Sequence changes in a minibinder against an Idiomarinaceae peptidyl-prolyl cis-trans isomerase

The starting design is a helical minibinder of 92 residues that rests its first, second and fourth helices against a peptidyl-prolyl cis-trans isomerase from Idiomarinaceae. All structures and binding effects described here come from computation rather than measurement.

Target sequence: MKTIITLLTSFIVFFSPFSQAQVQPDNPFPTVTFVTSEGNLTVELNREAAPITVANFLRYVAKAQYNNTIFHRLVPGFVIQGGGYDAEFSDKPSYETIVNESGNGLLNTYGTIAMARERKPHTATRQFYFNLNDNTSLNPDDGDWGYAVFGRVTEGLDVLEKLAALESMPFDEKTGWRDVPANPPVLKRIEIVPQ

Starting binder sequence: MLDFSDLTGRDAVLLAYIIAYPPEISYKEQKEMMEAISQVDRDSLLDLSDPKDAKILEVFMKIIAKHGGGGSTEEQLEKALKELEELKEFVQ

The predicted pose of the binder on its target:
């Protein structure tokens, strides 16, 4: 019986290991680029101060799990928050919660990135925010865990200012949420900058 | 399996966070552990014959004992050390 050998064409699909493998575990200050609909932000992560938070953040990045999420919450003069929802405001799946590393000595100052969470201190998963001001109320003290800062914007503060200046709806009738941007910016992807 | 004398100061930071959760210790207690660790070099192995390094273990055991779940404080520390191996893999 004849076996038909098909000519192999060039349509071989490869998984690229590039974005999944490059978390740079020996780099205390890995750098990522936030590619947004308003432009790019370069963010230096502080693995030295926030090793658990940075590892958690990078596992979302390496698996493209922030791709095409939105900045769904903008509180003018305070924070812009994202990473939890797509453009239809549907939840993105999360890994387990992580411990709150807010005792790491990093403060919620202008241009820093920190983990959003529920009321209990050890409930952060995937959502993050940028500080649009020096937000001392978000820092820990003896009675409050605060919010864990894990990096800072090193390039693209002009893009952060563009994001900060967007129109935010105090009450969004479509979602029933507060402080939703009228046209939510899209986080297209986060790229790990090669060493 | 790691034992306390095999830890660096950096490992002790991770262990402090394992101890902090799930019993959900206070921020003041977390800060106490972190202050004890701040007295030693992050990249050097802990040496229990050094009083500063022994102080770290003393503080950790005190907090474990206060928030005790099950078993002795020593058994709870051993469980935390096993979890540390997995956490070190995760944070790499």
């Amino acid at each position: 019986m004849k076996t038909i050998i098909t000519l192999l064409t060039s349509f071989i699909v490869f998984f690229s290991p590039f974005s999944q493998a490059q978390v740079q575990p020996d780099n205390p200050f890995p750098t990522v680029t936030f590619v947004t609909s308003e432009g790019n932000l370069t963010v230096e992560l502080n693995r030295e101060a926030a090793p658990i938070t940075v590892a958690n953040f990078l596992r979302y990045v390496a698996k493209a799990q922030y791709n095409n999420t939105i900045f769904h919450r903008l509180v003018p003069g305070f924070v812009i928050q994202g990473g939890g929802y797509d453009a239809e405001f549907s939840d993105k799946p999360s890994y387990e919660t992580i411990v709150n590393e807010s005792g790491n000595g990093l403060l919620n100052t202008y241009g820093t990135i920190a983990m959003a969470r529920e009321r209990k201190p050890h409930t952060a998963t995937r959502q993050f925010y940028f500080n649009l001001n020096d937000n001392t109320s978000l820092n820990p003290d003896d009675g409050d865990w605060g919010y864990a800062v894990f990096g800072r914007v090193t390039e693209g503060l002009d893009v952060l200012e563009k994001l900060a200046a967007l129109e935010s709806m105090p009450f969004d009738e479509k979602t029933g949420w507060r402080d939703v941007p009228a046209n939510p910016p899209v986080l297209k992807r986060i790229e790990i900058v090669p060493q | 399996m790691l034992d306390f004398s095999d830890l660096t100061g950096r490992d002790a930071v991770l262990l402090a966070y394992i101890i902090a959760y799930p019993p959900e210790i206070s921020y003041k207690e977390q800060k106490e552990m972190m202050e004890a660790i701040s007295q030693v070099d992050r990249d050097s192995l802990l040496d229990l014959s050094d009083p500063k390094d022994a102080k770290i273990l003393e503080v950790f055991m005190k907090i474990i004992a206060k928030h005790g779940g099950g078993g002795s404080t020593e058994e709870q520390l051993e469980k935390a050390l096993k979890e540390l191996e997995e956490l070190k893999e995760f944070v790499q």

Binder L14, Y17, L87 and V91 gather around target I52, and binder F90 lies against target A55, N56 and R59. Binder Y17 and Y21 share target V99, while binder Y27 and Q30 meet target W145. Salt bridges join binder R10 to target E48 and binder K31 to target D142. Each trial changes the running best, initially the starting design.

In trial 1, F90E/Q92V makes a much poorer predicted binder. No reliable pose emerges, so the new contacts are unknown. Glutamate removes the helix 4 ring that covered target A55, N56 and R59, whereas the terminal Q92 only grazed target P25. The lost ring is the likelier cause, even though glutamate could in principle pair with the arginine.

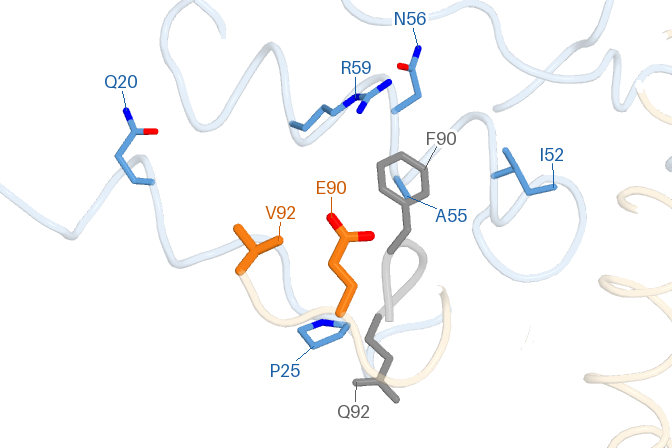
F90E/Q92V laid onto the earlier pose near target A55, N56 and R59, with old side chains gray, new ones orange and target residues blue, as in the other close-ups. Here and below, any dashes link polar atoms that lie close in one sampled model; the text counts only contacts that most of the models share.

Trial 2 introduces Y17I/R42K, and predicted affinity falls sharply. The variant cannot be placed with confidence. On helix 1, Y17 had spanned target I52, V99 and E101, and the loop residue R42 had hydrogen-bonded to the backbone of target E48. Isoleucine lacks the ring and lysine offers fewer hydrogen-bond donors, so either change could be responsible.

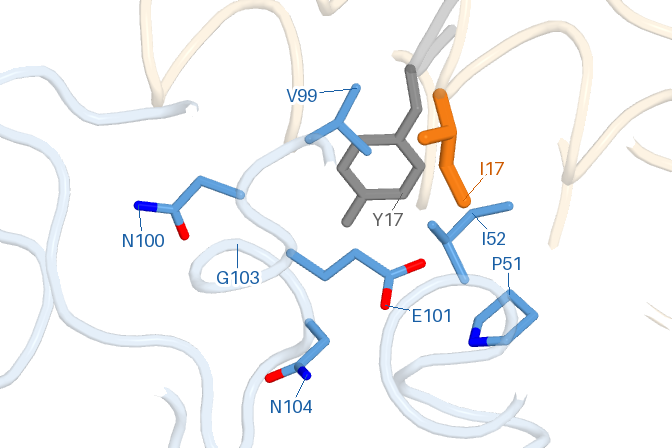
Y17I with target I52, V99 and E101.

With A20Y/Y21L in trial 3, computed binding drops steeply, and the pose is again uncertain. Both positions are on helix 1. Leucine cannot make the hydrogen bond that Y21 made to target T97, and a tyrosine may be too large where A20 sat just within reach of target H122 and W145.

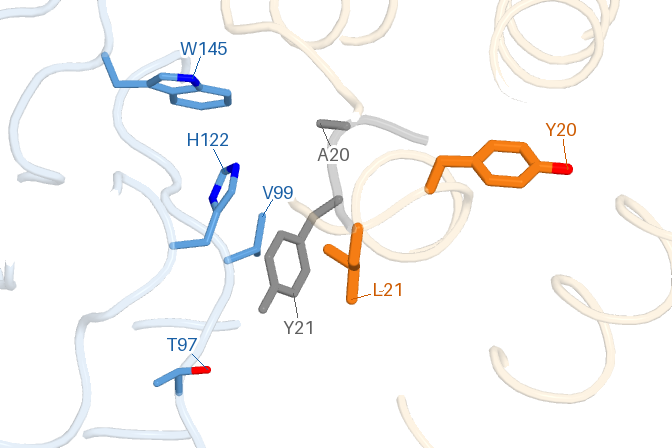
A20Y/Y21L with target T97, V99, H122 and W145.

The L87Y/Q92E pair of trial 4 is predicted to destabilize the complex severely. There is no dependable pose to inspect. L87, on helix 4, had rested against target I52, where a large ring with a polar tip may fit badly. The added charge at the binder's C-terminus could also contribute.

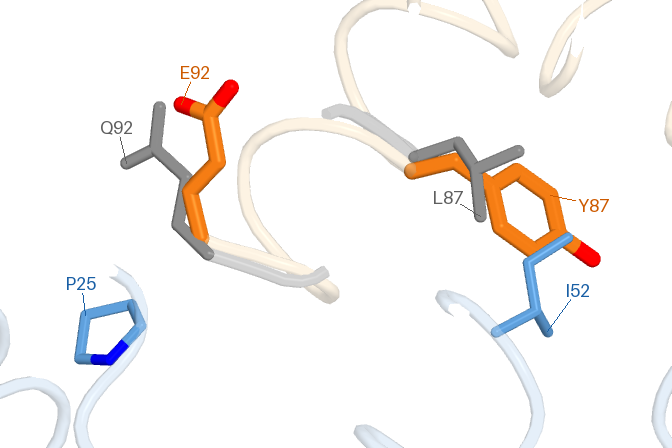
L87Y/Q92E with target P25 and I52.

Trial 5 makes I25V/L87V, and predicted affinity rises. The smaller V87 still contacts target I52, while loop position 25 gives up a backbone hydrogen bond to target W145 and only brushes it. The binder shifts, and its P22 gains a contact with target I4. Trimming these side chains may allow a better overall seating, although their effects cannot be separated. This variant becomes the running best.

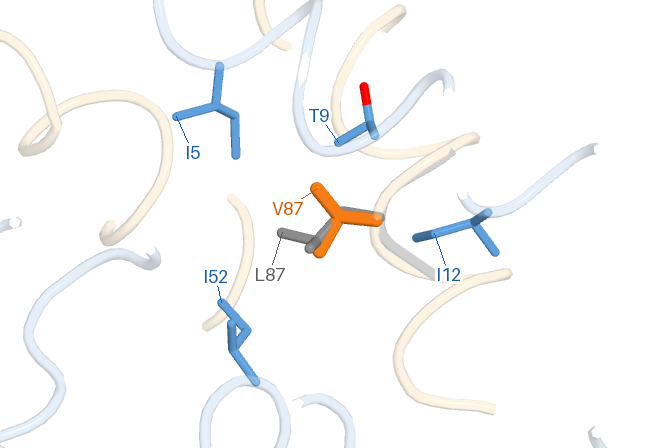
L87V with target I5, T9, I12 and I52, the old binder laid onto the new pose.

In trial 6, Y21F/E86L leaves computed binding essentially unchanged. F21 keeps target V99 and H122, trades target I4 for F11, and forms a backbone hydrogen bond to H122. On helix 4, L86 replaces a hydrogen bond to target T9 with nonpolar contact at I12, and binder E83 leaves target I5. The tyrosine hydroxyl seems dispensable here, though gains and losses may cancel. Neither change is kept.

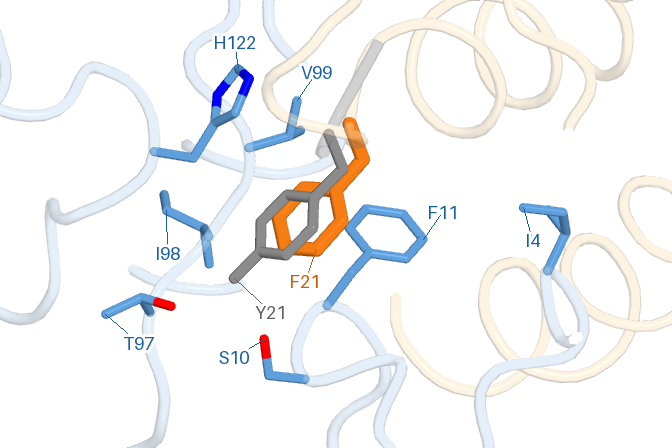
Y21F with target I4, F11, V99 and H122.

Trial 7, Q30E/E89I, gives a far poorer predicted binder. On helix 2, E30 lies against target W145 as the glutamine did, while position 89 loses its faint contact with target I12 and Q20. The pose moves, separating binder P22 and E83 from target I4 and I5. A new negative charge beside the tryptophan, in a loop already rich in aspartate, may be unfavorable.

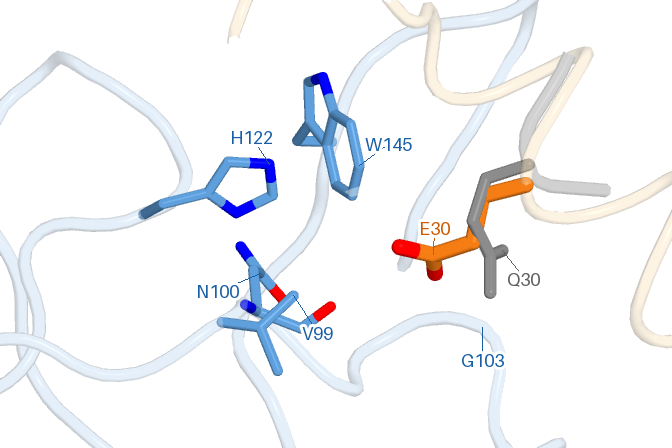
Q30E with target N100, G103 and W145.

Computed binding goes down markedly with I19M/Y27F in trial 8. Position 19 has no lasting target contact before or after. On helix 2, F27 keeps the tyrosine's contacts with target G103, P140, D141 and W145 and adds D144. Elsewhere, binder A20 gains target W145, but binder Y17 loses target V99 and binder P22 loses target I4. The hydroxyl may suit this polar loop, or methionine may disturb the seating of helix 1.

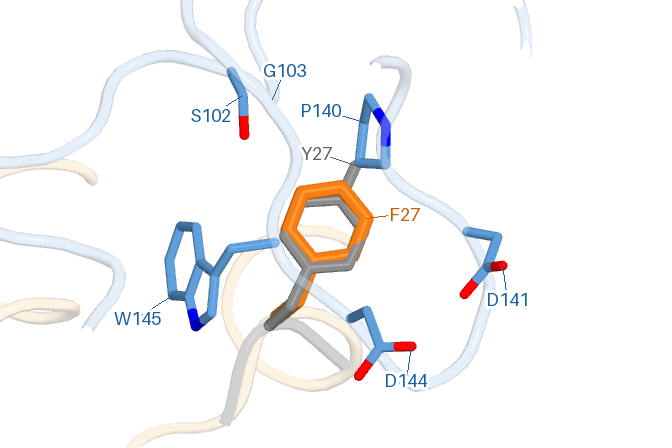
Y27F with target G103, P140, D141, D144 and W145.

For I18A/F90Y in trial 9, predicted affinity falls a long way. No credible pose results. I18 barely reached target I4, but shrinking it could weaken the binder's own packing around helix 1. The new hydroxyl at position 90 may also be hard to accommodate against target A55, N56 and R59.

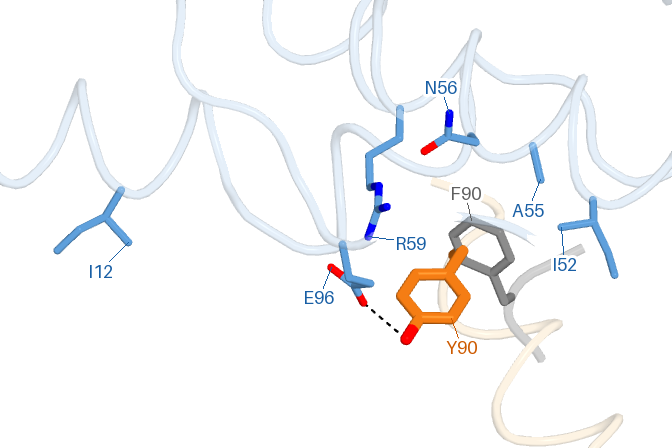
F90Y with target A55, N56 and R59.

Trial 10 combines Q30E/K79A and is predicted to destabilize the complex greatly. E30 stays against target W145 and hydrogen-bonds to the backbone of G103, while position 79 on helix 4 loses only a marginal contact with target T3. Q30E has now accompanied a large loss with two different partners. That points toward the charge, although both partner changes also alter charge on the binder's surface.

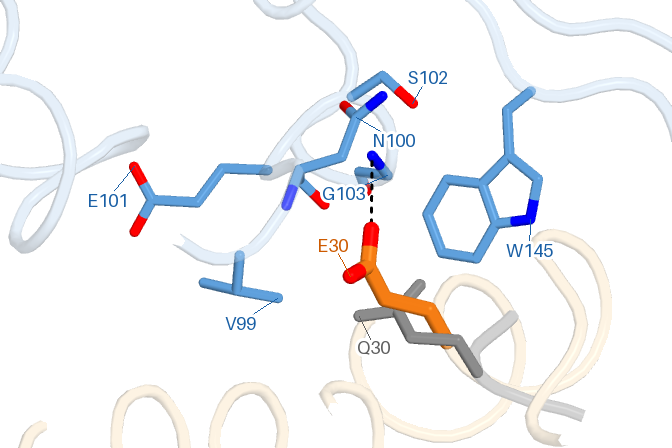
Q30E with target G103 and W145.

The changes in trial 11 are V25I/E86Q, and the result is a much poorer predicted binder. The restored isoleucine grazes target W145 just as valine did. Q86 loses the hydrogen bond to target T9, and binder P22 and E83 come away from target I4 and I5. Because E86L shed the same bond in trial 6 with no net cost, that bond alone is an unconvincing explanation. Valine at position 25 may matter in a way the contacts do not show.

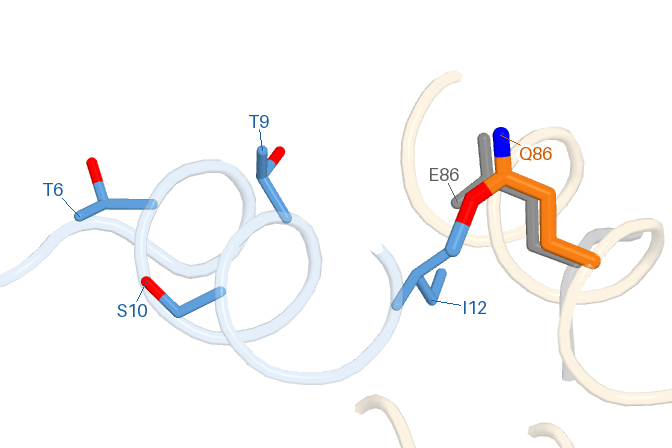
E86Q with target T6, T9, S10 and I12.

In trial 12, L14F/Y17F lowers predicted affinity substantially. F14 keeps target P51 but loses I52, while F17 retains target I52, V99 and E101 and adds P51. The binder shifts and loses its contacts with target I4 and I5. A ring at position 14 may be too bulky for the surface that leucine covered, and position 17 can no longer hydrogen-bond through its side chain.

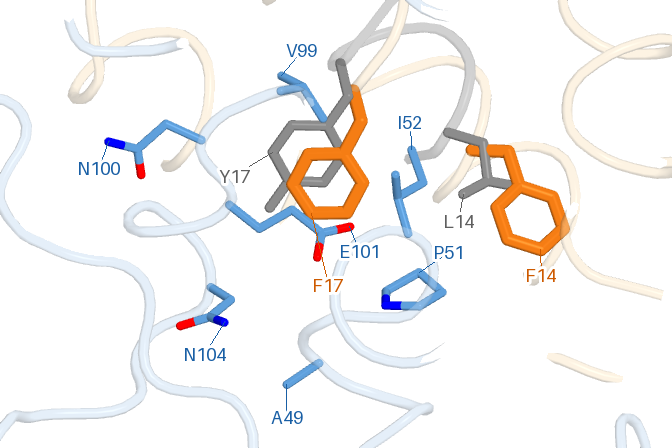
L14F/Y17F with target P51, I52, V99 and E101.

Trial 13 brings Y17A/Y21Q, and computed binding goes down. A17 hardly reaches target I52 and V99, and Q21 keeps V99 but loses target I4 and H122. In the shifted pose, binder Q30 gains target G103 and binder P22 loses target I4. Removing both rings probably leaves this surface less well covered, but the contacts do not explain why the loss is smaller than with milder substitutions at position 17.

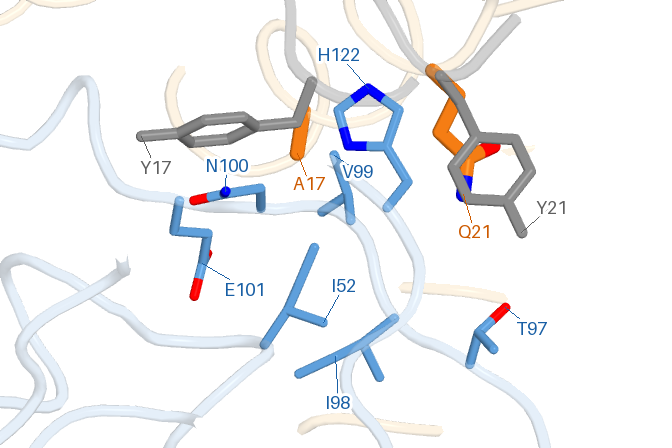
Y17A/Y21Q with target I52, V99 and H122.

With Y21W/I37V, trial 14 yields a better predicted binder. W21 lies against target I98 and V99 and makes a backbone hydrogen bond to H122, where the tyrosine had contacted I4, V99 and H122. Position 37 on helix 2 makes no steady contact with the target in either form. The indole may fit this spot well, but an internal effect of I37V cannot be excluded. Both changes enter the running best.

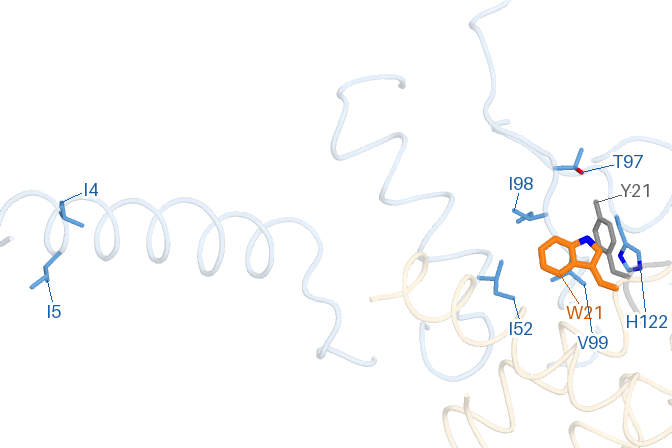
Y21W with target I4, I98, V99 and H122.

Predicted affinity falls heavily in trial 15, which makes L14M/F90Y. M14 keeps target P51 and loses I52, as F14 did. Y90 retains target A55, hydrogen-bonds to the backbone of N56 and reaches F11 and F15, but leaves R59. Binder W21 and E83 also gain target L7 and I4, respectively. The added contacts bring no net benefit, suggesting that the original fit of leucine, phenylalanine or both matters more.

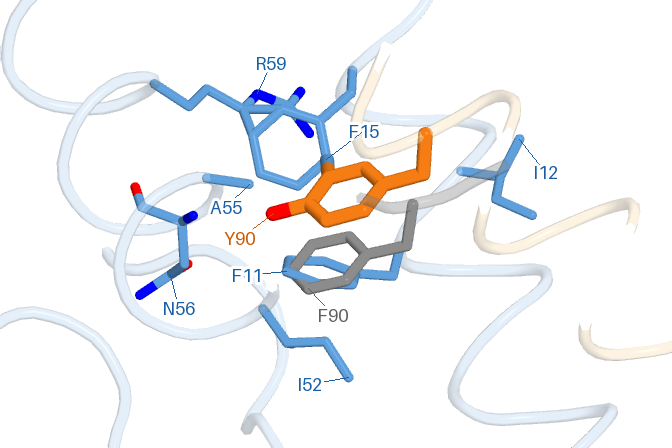
F90Y with target F11, F15, A55, N56 and R59.

Trial 16, W21K/S26D, leaves predicted affinity about level. K21 loses the packing against target I98 and V99 but preserves the backbone hydrogen bond to H122, and loop position 26 remains at the edge of target W145. A large ring at position 21 therefore appears not to be essential, unless the aspartate offsets its loss. The running best retains W21 and S26.

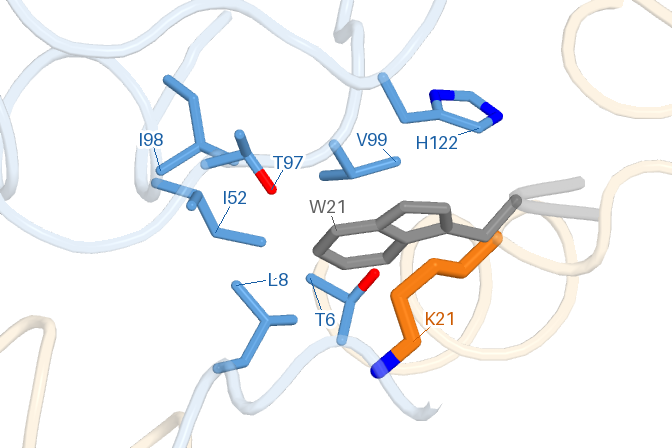
W21K with target I98, V99 and H122.

In trial 17, S26E/Q30I is predicted to stabilize the complex. E26, like the serine, only skims target W145. I30 keeps contact with W145 but gives up the hydrogen bonds that Q30 was by now making to the backbone of target N100 and G103. Binder Y17 leaves target A49, P51 and I52 and hydrogen-bonds to the backbone of E101, G103 and N104. A nonpolar residue 30 plausibly suits the tryptophan and frees this loop for Y17, though E26 may share the credit. The pair is carried forward.

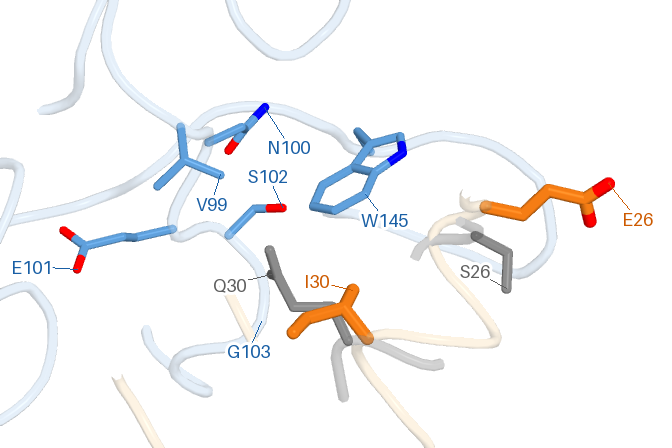
S26E/Q30I with target N100, G103 and W145.

Trial 18 makes Y17E/L84Q, and computed binding goes down sharply. The variant has no trustworthy pose. Glutamate removes the ring that lay on target V99 and E101, cannot donate a hydrogen bond as the hydroxyl could, and would bring a like charge near E101. L84 had no steady target contact, but making it polar may loosen helix 4.

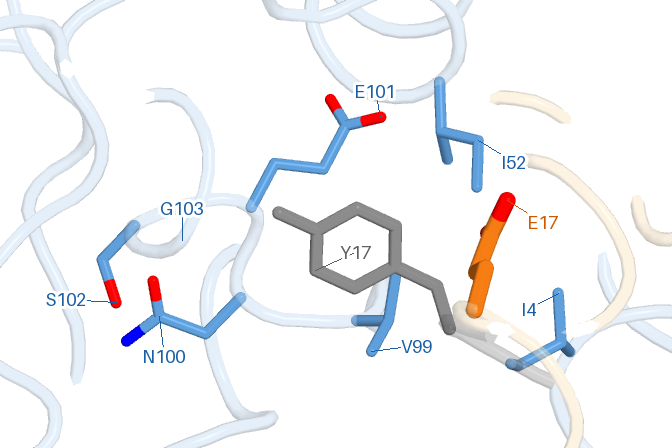
Y17E laid onto the earlier pose, with target V99, E101 and G103.

The best design overall comes from trial 17 and carries Y21W/I25V/S26E/Q30I/I37V/L87V. It is a far better predicted binder than the start, and its interface is modelled with confidence.

Final binder sequence: MLDFSDLTGRDAVLLAYIIAWPPEVEYKEIKEMMEAVSQVDRDSLLDLSDPKDAKILEVFMKIIAKHGGGGSTEEQLEKALKELEEVKEFVQ

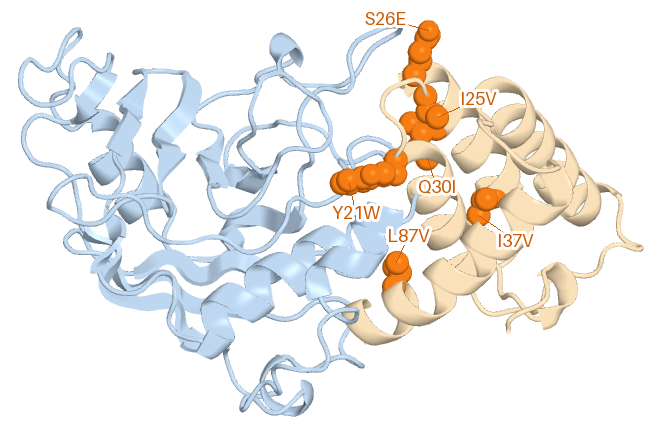
The final complex, with the target pale blue, the binder pale orange and side chains that differ from the start as orange spheres.

The predictions favor compact aliphatic side chains over target P51 and I52, supplied by binder L14, V87 and V91, with F90 against target A55, N56 and R59. At binder position 17 they favor tyrosine, which both covers target V99 and hydrogen-bonds to the backbone of the adjoining loop. Position 21 is more tolerant, with tryptophan against target I98, V99 and H122 in the best design and a small A20 beside it. Around target W145, the preferred binder residues are Y27 and a nonpolar I30, while binder R10 and R42 engage target E48 through its side chain and backbone, respectively. Since every change came in a pair, these preferences are inferences. The predictions argue against replacing binder L14, Y17 or F90, even conservatively, and against a ring at position 87 or glutamate at position 30.